The target is a MarR family transcriptional regulator from Oscillospiraceae.

Target sequence: MICQNLVEELEEAYTLITVVEEEMVENAKKLDLSLAEVHMLQAIGKNKEKGRTISELAAERYITLSSVTIAVNKLARKGYVLKTKAQRDGRVVYARLTEQGERVDRLYRRFHQSLAHNMVEGFSEEEKQVLLKGIGRLNNFLQHRIEKMEASK

Starting binder: MTEEEFRKLARRILREVEERIGKKSKGDLDFAQEYEAMSDIIDEYDERPGDNPLSAEEVFDIIEEEMDKVNKRRRKQ

Predicted structure:
Amino acid sequence: MICQNLVEELEEAYTLITVVEEEMVENAKKLDLSLAEVHMLQAIGKNKEKGRTISELAAERYITLSSVTIAVNKLARKGYVLKTKAQRDGRVVYARLTEQGERVDRLYRRFHQSLAHNMVEGFSEEEKQVLLKGIGRLNNFLQHRIEKMEASK
Amino acid sequence: MTEEEFRKLARRILREVEERIGKKSKGDLDFAQEYEAMSDIIDEYDERPGDNPLSAEEVFDIIEEEMDKVNKRRRKQ
């Protein structure tokens, strides 16, 4: 019974987060960004100083190098990303956020911080640790499944 | 511009954003409203002549702190 309720809650949460995030981005029409592009900006923003390579982004996003290259190029044309070549190896391309890209990334992160805060509000420290443990186990399970899928190709 | 002067700038622009939203809107500013406010604040700060003593990180952190105060007040309304 508890496991069935958990399945229903996970499916609902995924749907609702997706709907809210799409509406957030659509309501900010002046940005001219898709939700996928906002997610790419967030991934790039995880290393503000050096930026991230195309390979790092593809691995984190679980998509192809060509898909990342296309998204990064579009974001650069829109003014959200700067591409730079590594000094030692010109074949390595880093993507970094511009100031406009950082505005989007920071505000998008505020939404996720709000979700986390509301989820654990009123929990004891022990209850928070149990929640983190459960989420961590889910993530490990999914990552292992992805690795098995890619190993069988 | 000092940190305190920048906070005053941020507060003024955030109030202007609230005035444009009107009295019917309640609760936290939405994503588009926060982007507009952040953009207006940064654009005005960047238009000042001379050195900008706040780092880019400090500028973002201060704006977010001031937005948090606005959102907290709006939740009480």

All structures and binding effects described here are predicted by computation, and none has been measured.

What does Glu34→Tyr do to the starting binder? Glu34, in the binder's second helix, rests against target Leu107 and forms a salt bridge with target Arg110. Predicted affinity falls sharply, and the variant has no reliable binding pose. Tyrosine cannot supply the negative charge that pairs with Arg110, and its ring may be too bulky here.

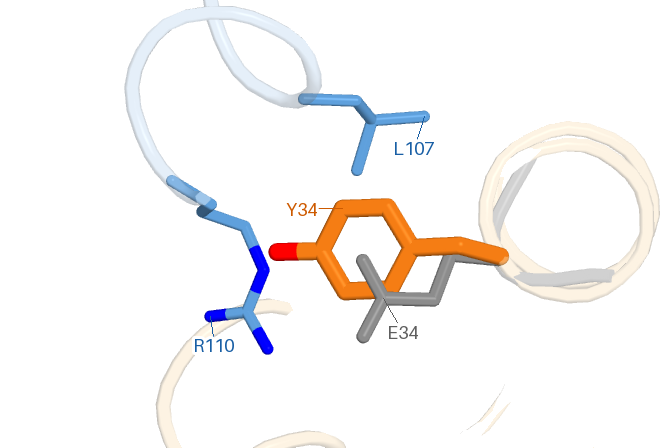
Glu34→Tyr overlaid on the parent's pose, with the old side chain gray, the new one orange, and target Leu107 and Arg110 blue. Throughout, dashed lines are the polar contacts of just the one model drawn; the text follows the consensus of the predictions, so the two can differ.

How does the charge reversal Glu57→Lys fare? From the binder's third helix, Glu57 bridges to target Lys48 and Arg106 but also lies near the like-charged Glu102. Predicted affinity is about unchanged, and the parent, the best design so far, is retained. The lysine only grazes Arg106. Relief from repulsion by Glu102 may offset the lost salt bridges.

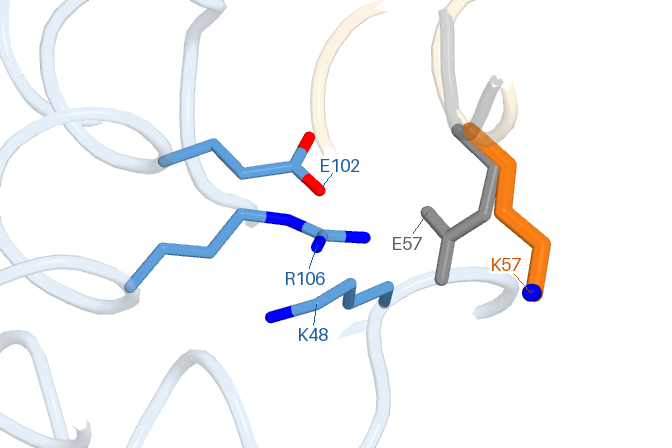
Glu57→Lys with target Lys48, Glu102 and Arg106.

What comes of Phe31→Trp + Met67→Gln + Asp68→Tyr? Binder Phe31, in the second helix, nestles among target Met24, Ala28, Leu31, Leu107 and Tyr108. In the third helix, Met67 leans on target Arg110 and Asp68 pairs with its charge. The combination is expected to hurt badly, and no dependable complex emerges. Crowding of the hydrophobic patch or loss of the acid could be responsible, but neither is isolated.

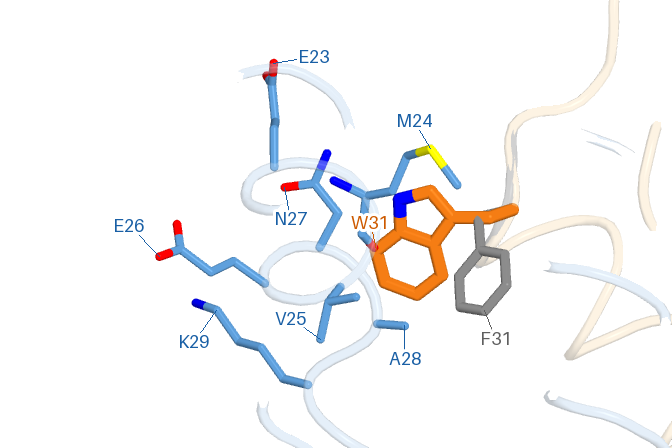
Phe31→Trp, placed on the parent's pose, beside the target stretch from Glu23 to Lys29.

Does Phe60→Trp make a difference? Phe60, in the binder's third helix, lies against target Glu102, Arg103 and Arg106. Predicted affinity falls. Tryptophan still touches both arginines but loses Glu102, suggesting that the larger ring sits less well among these long side chains.

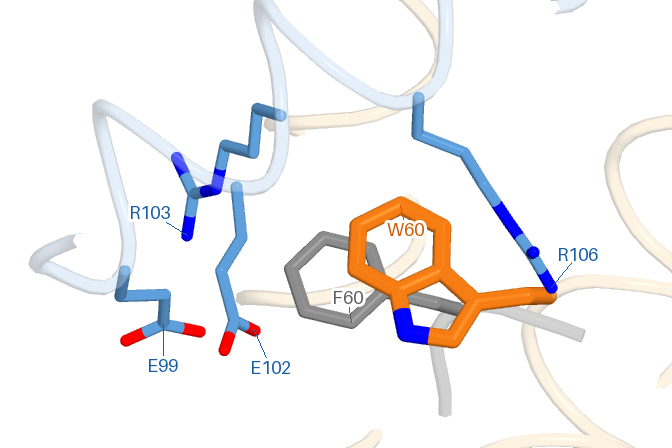
Phe60→Trp among target Glu99, Glu102, Arg103 and Arg106.

What about Glu34→Arg? The parent's glutamate contacts target Leu107 and pairs with Arg110. This swap is expected to hurt a great deal, leaving the binder's placement uncertain. Arginine would set one positive charge beside another. Since tyrosine also fares poorly, the simplest inference is that the acid itself matters.

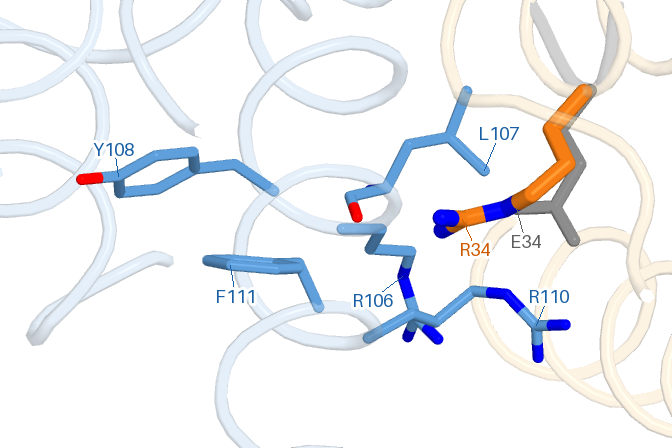
Glu34→Arg superimposed on the parent's pose near target Arg106, Leu107, Tyr108, Arg110 and Phe111.

How does the binder respond to Asp43→Thr + Glu57→Lys + Glu64→Leu? Each original acid forms a salt bridge to the target: Asp43, in the second helix, with Arg103; Glu57 with Lys48 and Arg106; and Glu64, in the third helix, with Arg106 while also touching Arg110. Predicted affinity falls steeply, with no convincing pose. Glu57→Lys is neutral alone, so the cause probably involves the other swaps or the combined loss of negative charge facing a basic surface.

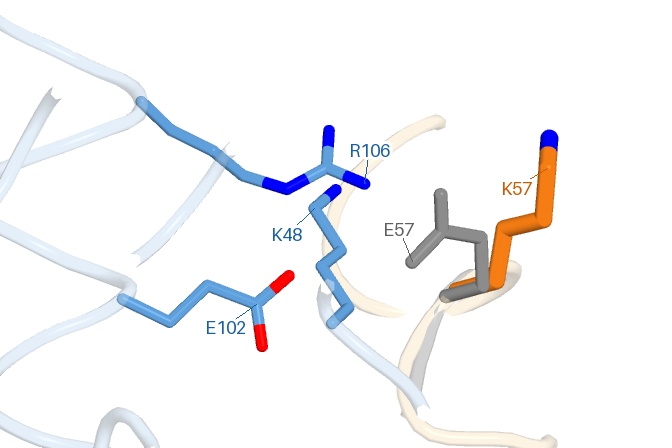
Glu57→Lys from this variant, set on the parent's pose, with target Lys48, Glu102 and Arg106.

What happens with Tyr35→Trp + Met38→Trp + Ile42→Asp? These residues line the binder's second helix. Tyr35 meets target Leu31, Arg103, Val104 and Leu107, Met38 meets Arg103 and Leu107, and Ile42 touches Arg103. A large fall in affinity is predicted, and the binder finds no clear seat. The tryptophans may overfill the space while aspartate removes a nonpolar contact, though their separate effects are unknown.

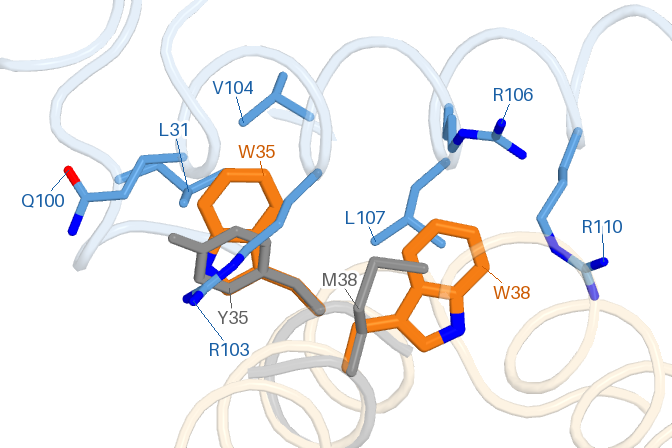
Tyr35→Trp and Met38→Trp on the parent's pose, facing target Leu31, Gln100, Arg103, Val104, Arg106, Leu107 and Arg110.

And Tyr35→Asp on its own? The tyrosine ring covers target Leu31, Val104 and Leu107 and reaches Arg103. The swap is expected to hurt severely, and the modelled complex becomes unreliable. Even with an arginine nearby, the site is mostly hydrophobic, so a short, charged side chain probably leaves it unfilled and is costly to bury.

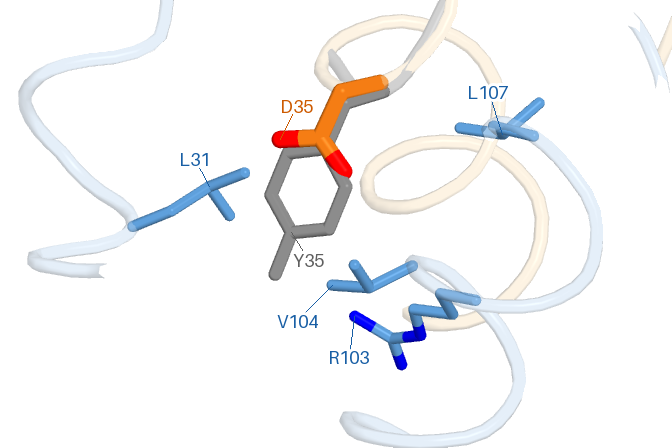
Tyr35→Asp overlaid on the parent's pose with target Leu31, Arg103, Val104 and Leu107.

Where does Glu57→Tyr lead? Glu57 sits between its salt-bridge partners, target Lys48 and Arg106, and the acidic Glu102. Predicted affinity falls a long way, without a trustworthy pose. Lost salt bridges alone cannot explain this, because lysine gives them up at little cost. A rigid ring may suit this charged spot less than a flexible chain does.

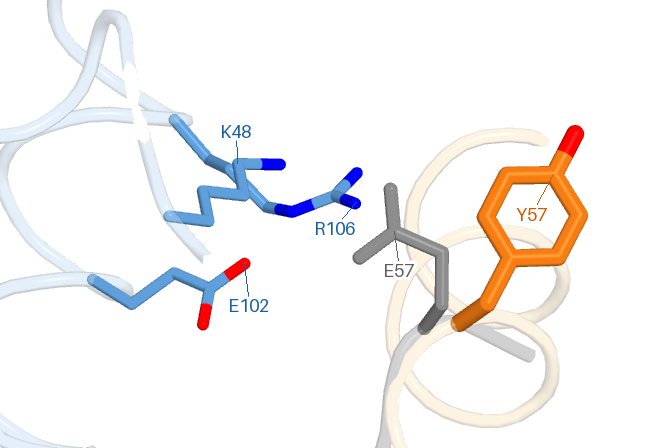
Glu57→Tyr placed on the parent's pose beside target Lys48, Glu102 and Arg106.

What is the effect of Glu34→Gln + Tyr35→Phe + Asp61→Glu? Glu34 touches target Leu107 and pairs with Arg110, Tyr35 lies on Leu31, Arg103, Val104 and Leu107, and Asp61, in the third helix, bridges to Arg106. Although chemically conservative, the set is expected to hurt greatly and yields no credible pose. Neutralizing Glu34 would fit the earlier results there, but the missing hydroxyl or the longer acid could also contribute.

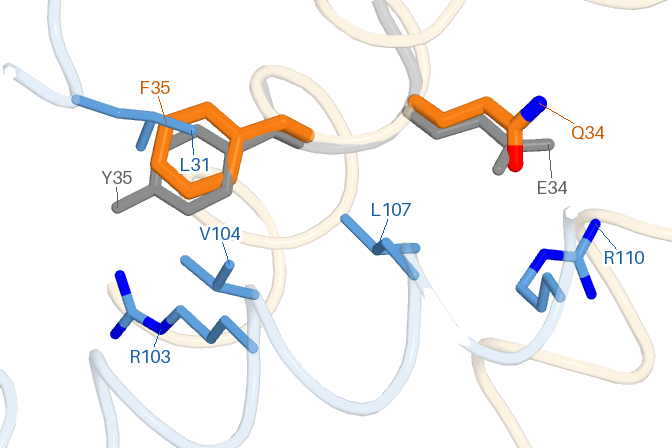
Tyr35→Phe and Glu34→Gln on the parent's pose, with target Leu31, Arg103, Val104, Leu107 and Arg110.

How about Phe60→His? The phenyl ring is flanked by target Glu102, Arg103 and Arg106. Predicted affinity falls heavily, and the binding geometry is left in doubt. Histidine is smaller and more polar, so it likely covers the hydrocarbon stems of those residues poorly. Taken with the tryptophan result, this suggests that both ring size and hydrophobicity count.

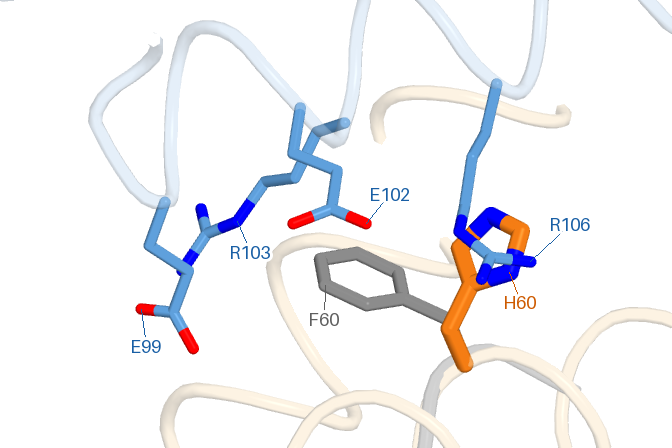
Phe60→His superimposed on the parent's pose among target Glu99, Glu102, Arg103 and Arg106.

What follows from Phe31→Met? Binder Phe31 occupies the patch formed by target Met24, Ala28, Leu31, Leu107 and Tyr108. The expected harm is large, and no well-defined complex is modelled. Methionine is hydrophobic too, so the patch appears to need more than that, probably the flat, rigid shape of the phenyl ring.

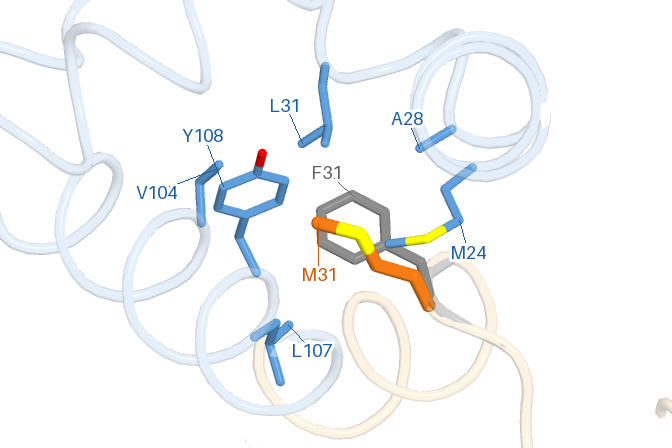
Phe31→Met set on the parent's pose with target Met24, Ala28, Leu31, Val104, Leu107 and Tyr108.

What does Ala32→Asp bring? Ala32, in the binder's second helix, sits against target Ala28. Predicted affinity falls drastically, and the binder cannot be placed with confidence. Contact between alanines implies a close approach, which likely leaves little room for a carboxylate or the water it needs.

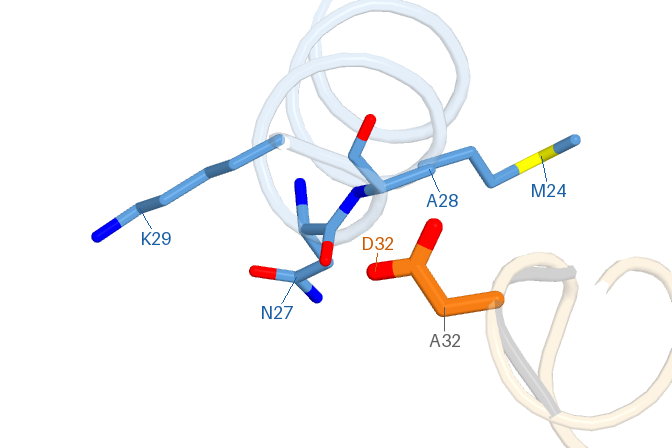
Ala32→Asp overlaid on the parent's pose near target Met24, Asn27, Ala28 and Lys29.

How does Asp68→Leu turn out? Asp68, late in the binder's third helix, forms a salt bridge with target Arg110. The swap is expected to hurt. Leucine merely brushes the arginine, and a new contact between binder Phe31 and target Val104 apparently does not make up for the lost charge pair.

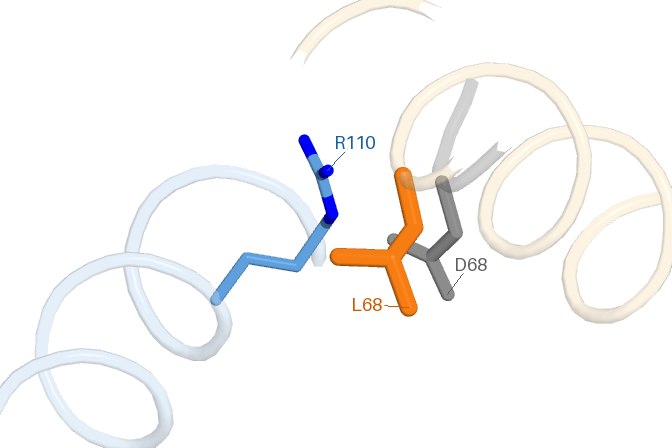
Asp68→Leu beside target Arg110.

What does Ala56→Arg do? Ala56, early in the binder's third helix, makes no lasting contact with the target. Predicted affinity rises, and this variant becomes the parent. The arginine reaches target Glu99 and forms a salt bridge, likely adding an attraction that alanine is too short and uncharged to offer.

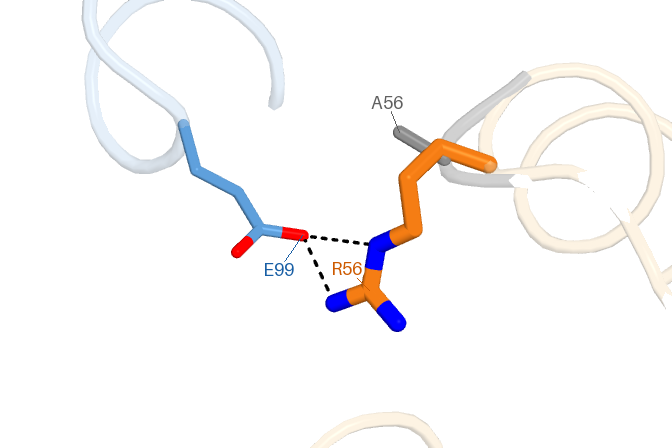
Ala56→Arg with target Glu99.

What happens under Glu34→Ser + Arg56→Met + Phe60→Arg? In the current parent, Glu34 contacts target Leu107 and Arg110, Arg56 pairs with Glu99, and Phe60 lies against Glu99, Glu102, Arg103 and Arg106. Predicted affinity falls dramatically, with no reliable pose. The variant removes charge partners for Arg110 and Glu99 and puts a positive charge among target arginines. Any of these could be to blame.

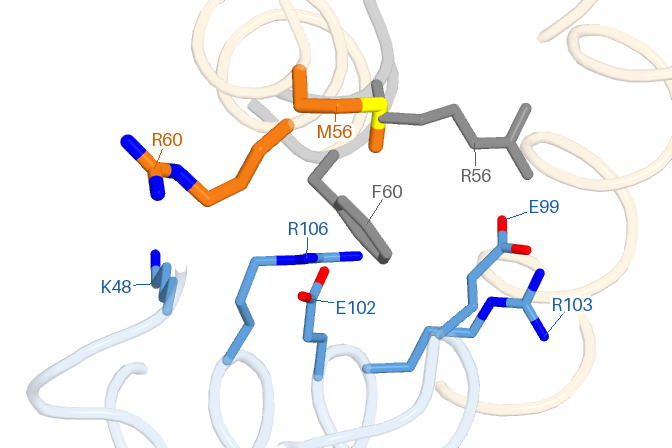
Phe60→Arg and Arg56→Met with target Lys48, Glu99, Glu102, Arg103 and Arg106.

How does Ser39→Asn + Met67→Phe + Lys72→Glu compare with the parent? Ser39, in the second helix, hydrogen-bonds to target Arg103. In the third helix, Met67 now touches target Leu107 and Arg110, while Lys72 has no persistent partner on the target. Together the swaps are expected to help, and all are carried forward.

Asn39 keeps the hydrogen bond, Phe67 keeps the same neighbors, and Glu72 stays clear of the target. Binder Ala32 gains contact with target Asn27, while a backbone hydrogen bond between binder Glu64 and target Arg110 disappears. These contacts do not clearly explain the gain. Fuller packing by the ring or a more negative binder might contribute, but no swap is tested alone.

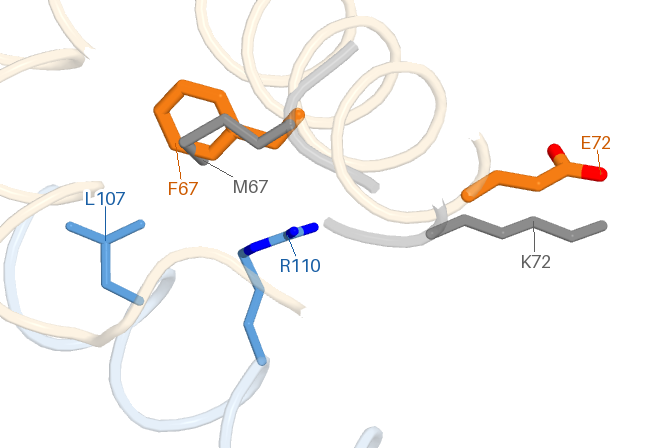
Met67→Phe and Lys72→Glu, shown with target Leu107 and Arg110.

What comes of Asp46→Asn? Asp46, toward the end of the binder's second helix, lies close to the like-charged target Glu99. Predicted affinity rises, and the swap is kept. Asn46 hydrogen-bonds to Glu99, probably turning a repulsion into an attraction with little change in size. Binder Arg56 also rearranges: it trades its Glu99 salt bridge for packing against that residue, hydrogen-bonds to the backbone of target Leu97 and Thr98, and no longer sits near the positive charge of Arg103.

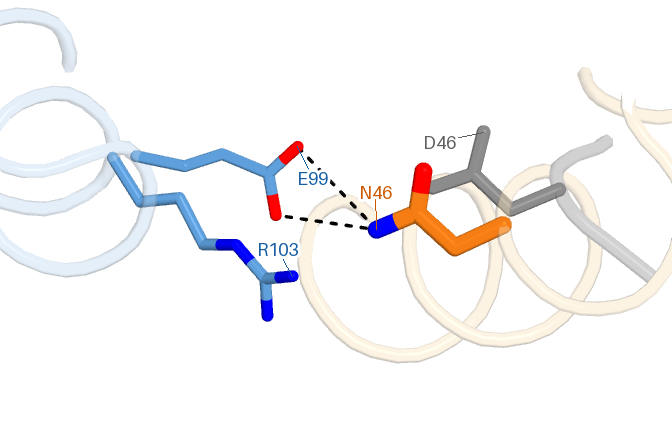
Asp46→Asn with target Glu99 and Arg103.

Which design is best overall? It is this last variant, carrying Ser39→Asn + Asp46→Asn + Ala56→Arg + Met67→Phe + Lys72→Glu. Its predicted affinity is far above that of the starting binder, and its interface is modelled with confidence.

Final binder: MTEEEFRKLARRILREVEERIGKKSKGDLDFAQEYEAMNDIIDEYNERPGDNPLSREEVFDIIEEEFDKVNERRRKQ

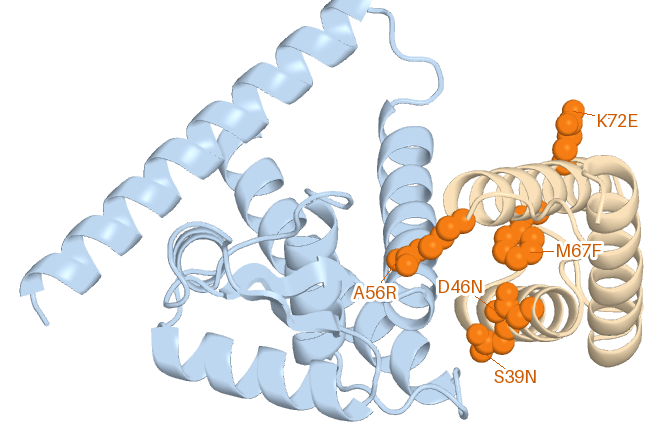
The whole final complex, with the target pale blue, the binder pale orange, and side chains that differ from the start as orange spheres.

So what does this target want from a binder? The predictions favor a closely fitted hydrophobic center. Binder Phe31 and Tyr35 cover the patch around target Leu31 and Leu107, a small Ala32 faces target Ala28, and Phe60 lies along target Arg103 and Arg106. Met38, Ile42 and Phe67 add nonpolar contacts, though none is tested individually.

Around that center, the predictions favor matching the local charge. Binder Glu34 and Asp68 pair with target Arg110 and have the clearest support, while Asp43 serves Arg103, Glu61's shorter counterpart Asp61 serves Arg106, and Glu64 joins it there. Near the acidic target Glu99 the preference changes, to a neutral hydrogen-bonding Asn46 and a long, basic Arg56, which in the final model pairs with target Glu102. Binder position 57 accepts glutamate or lysine.

The predictions argue against removing the acids facing target Arg110, keeping an acid beside target Glu99, placing aspartate at binder position 32 or 35, putting tyrosine at 57, or replacing the phenyl rings at 31 and 60, even with side chains that look similar.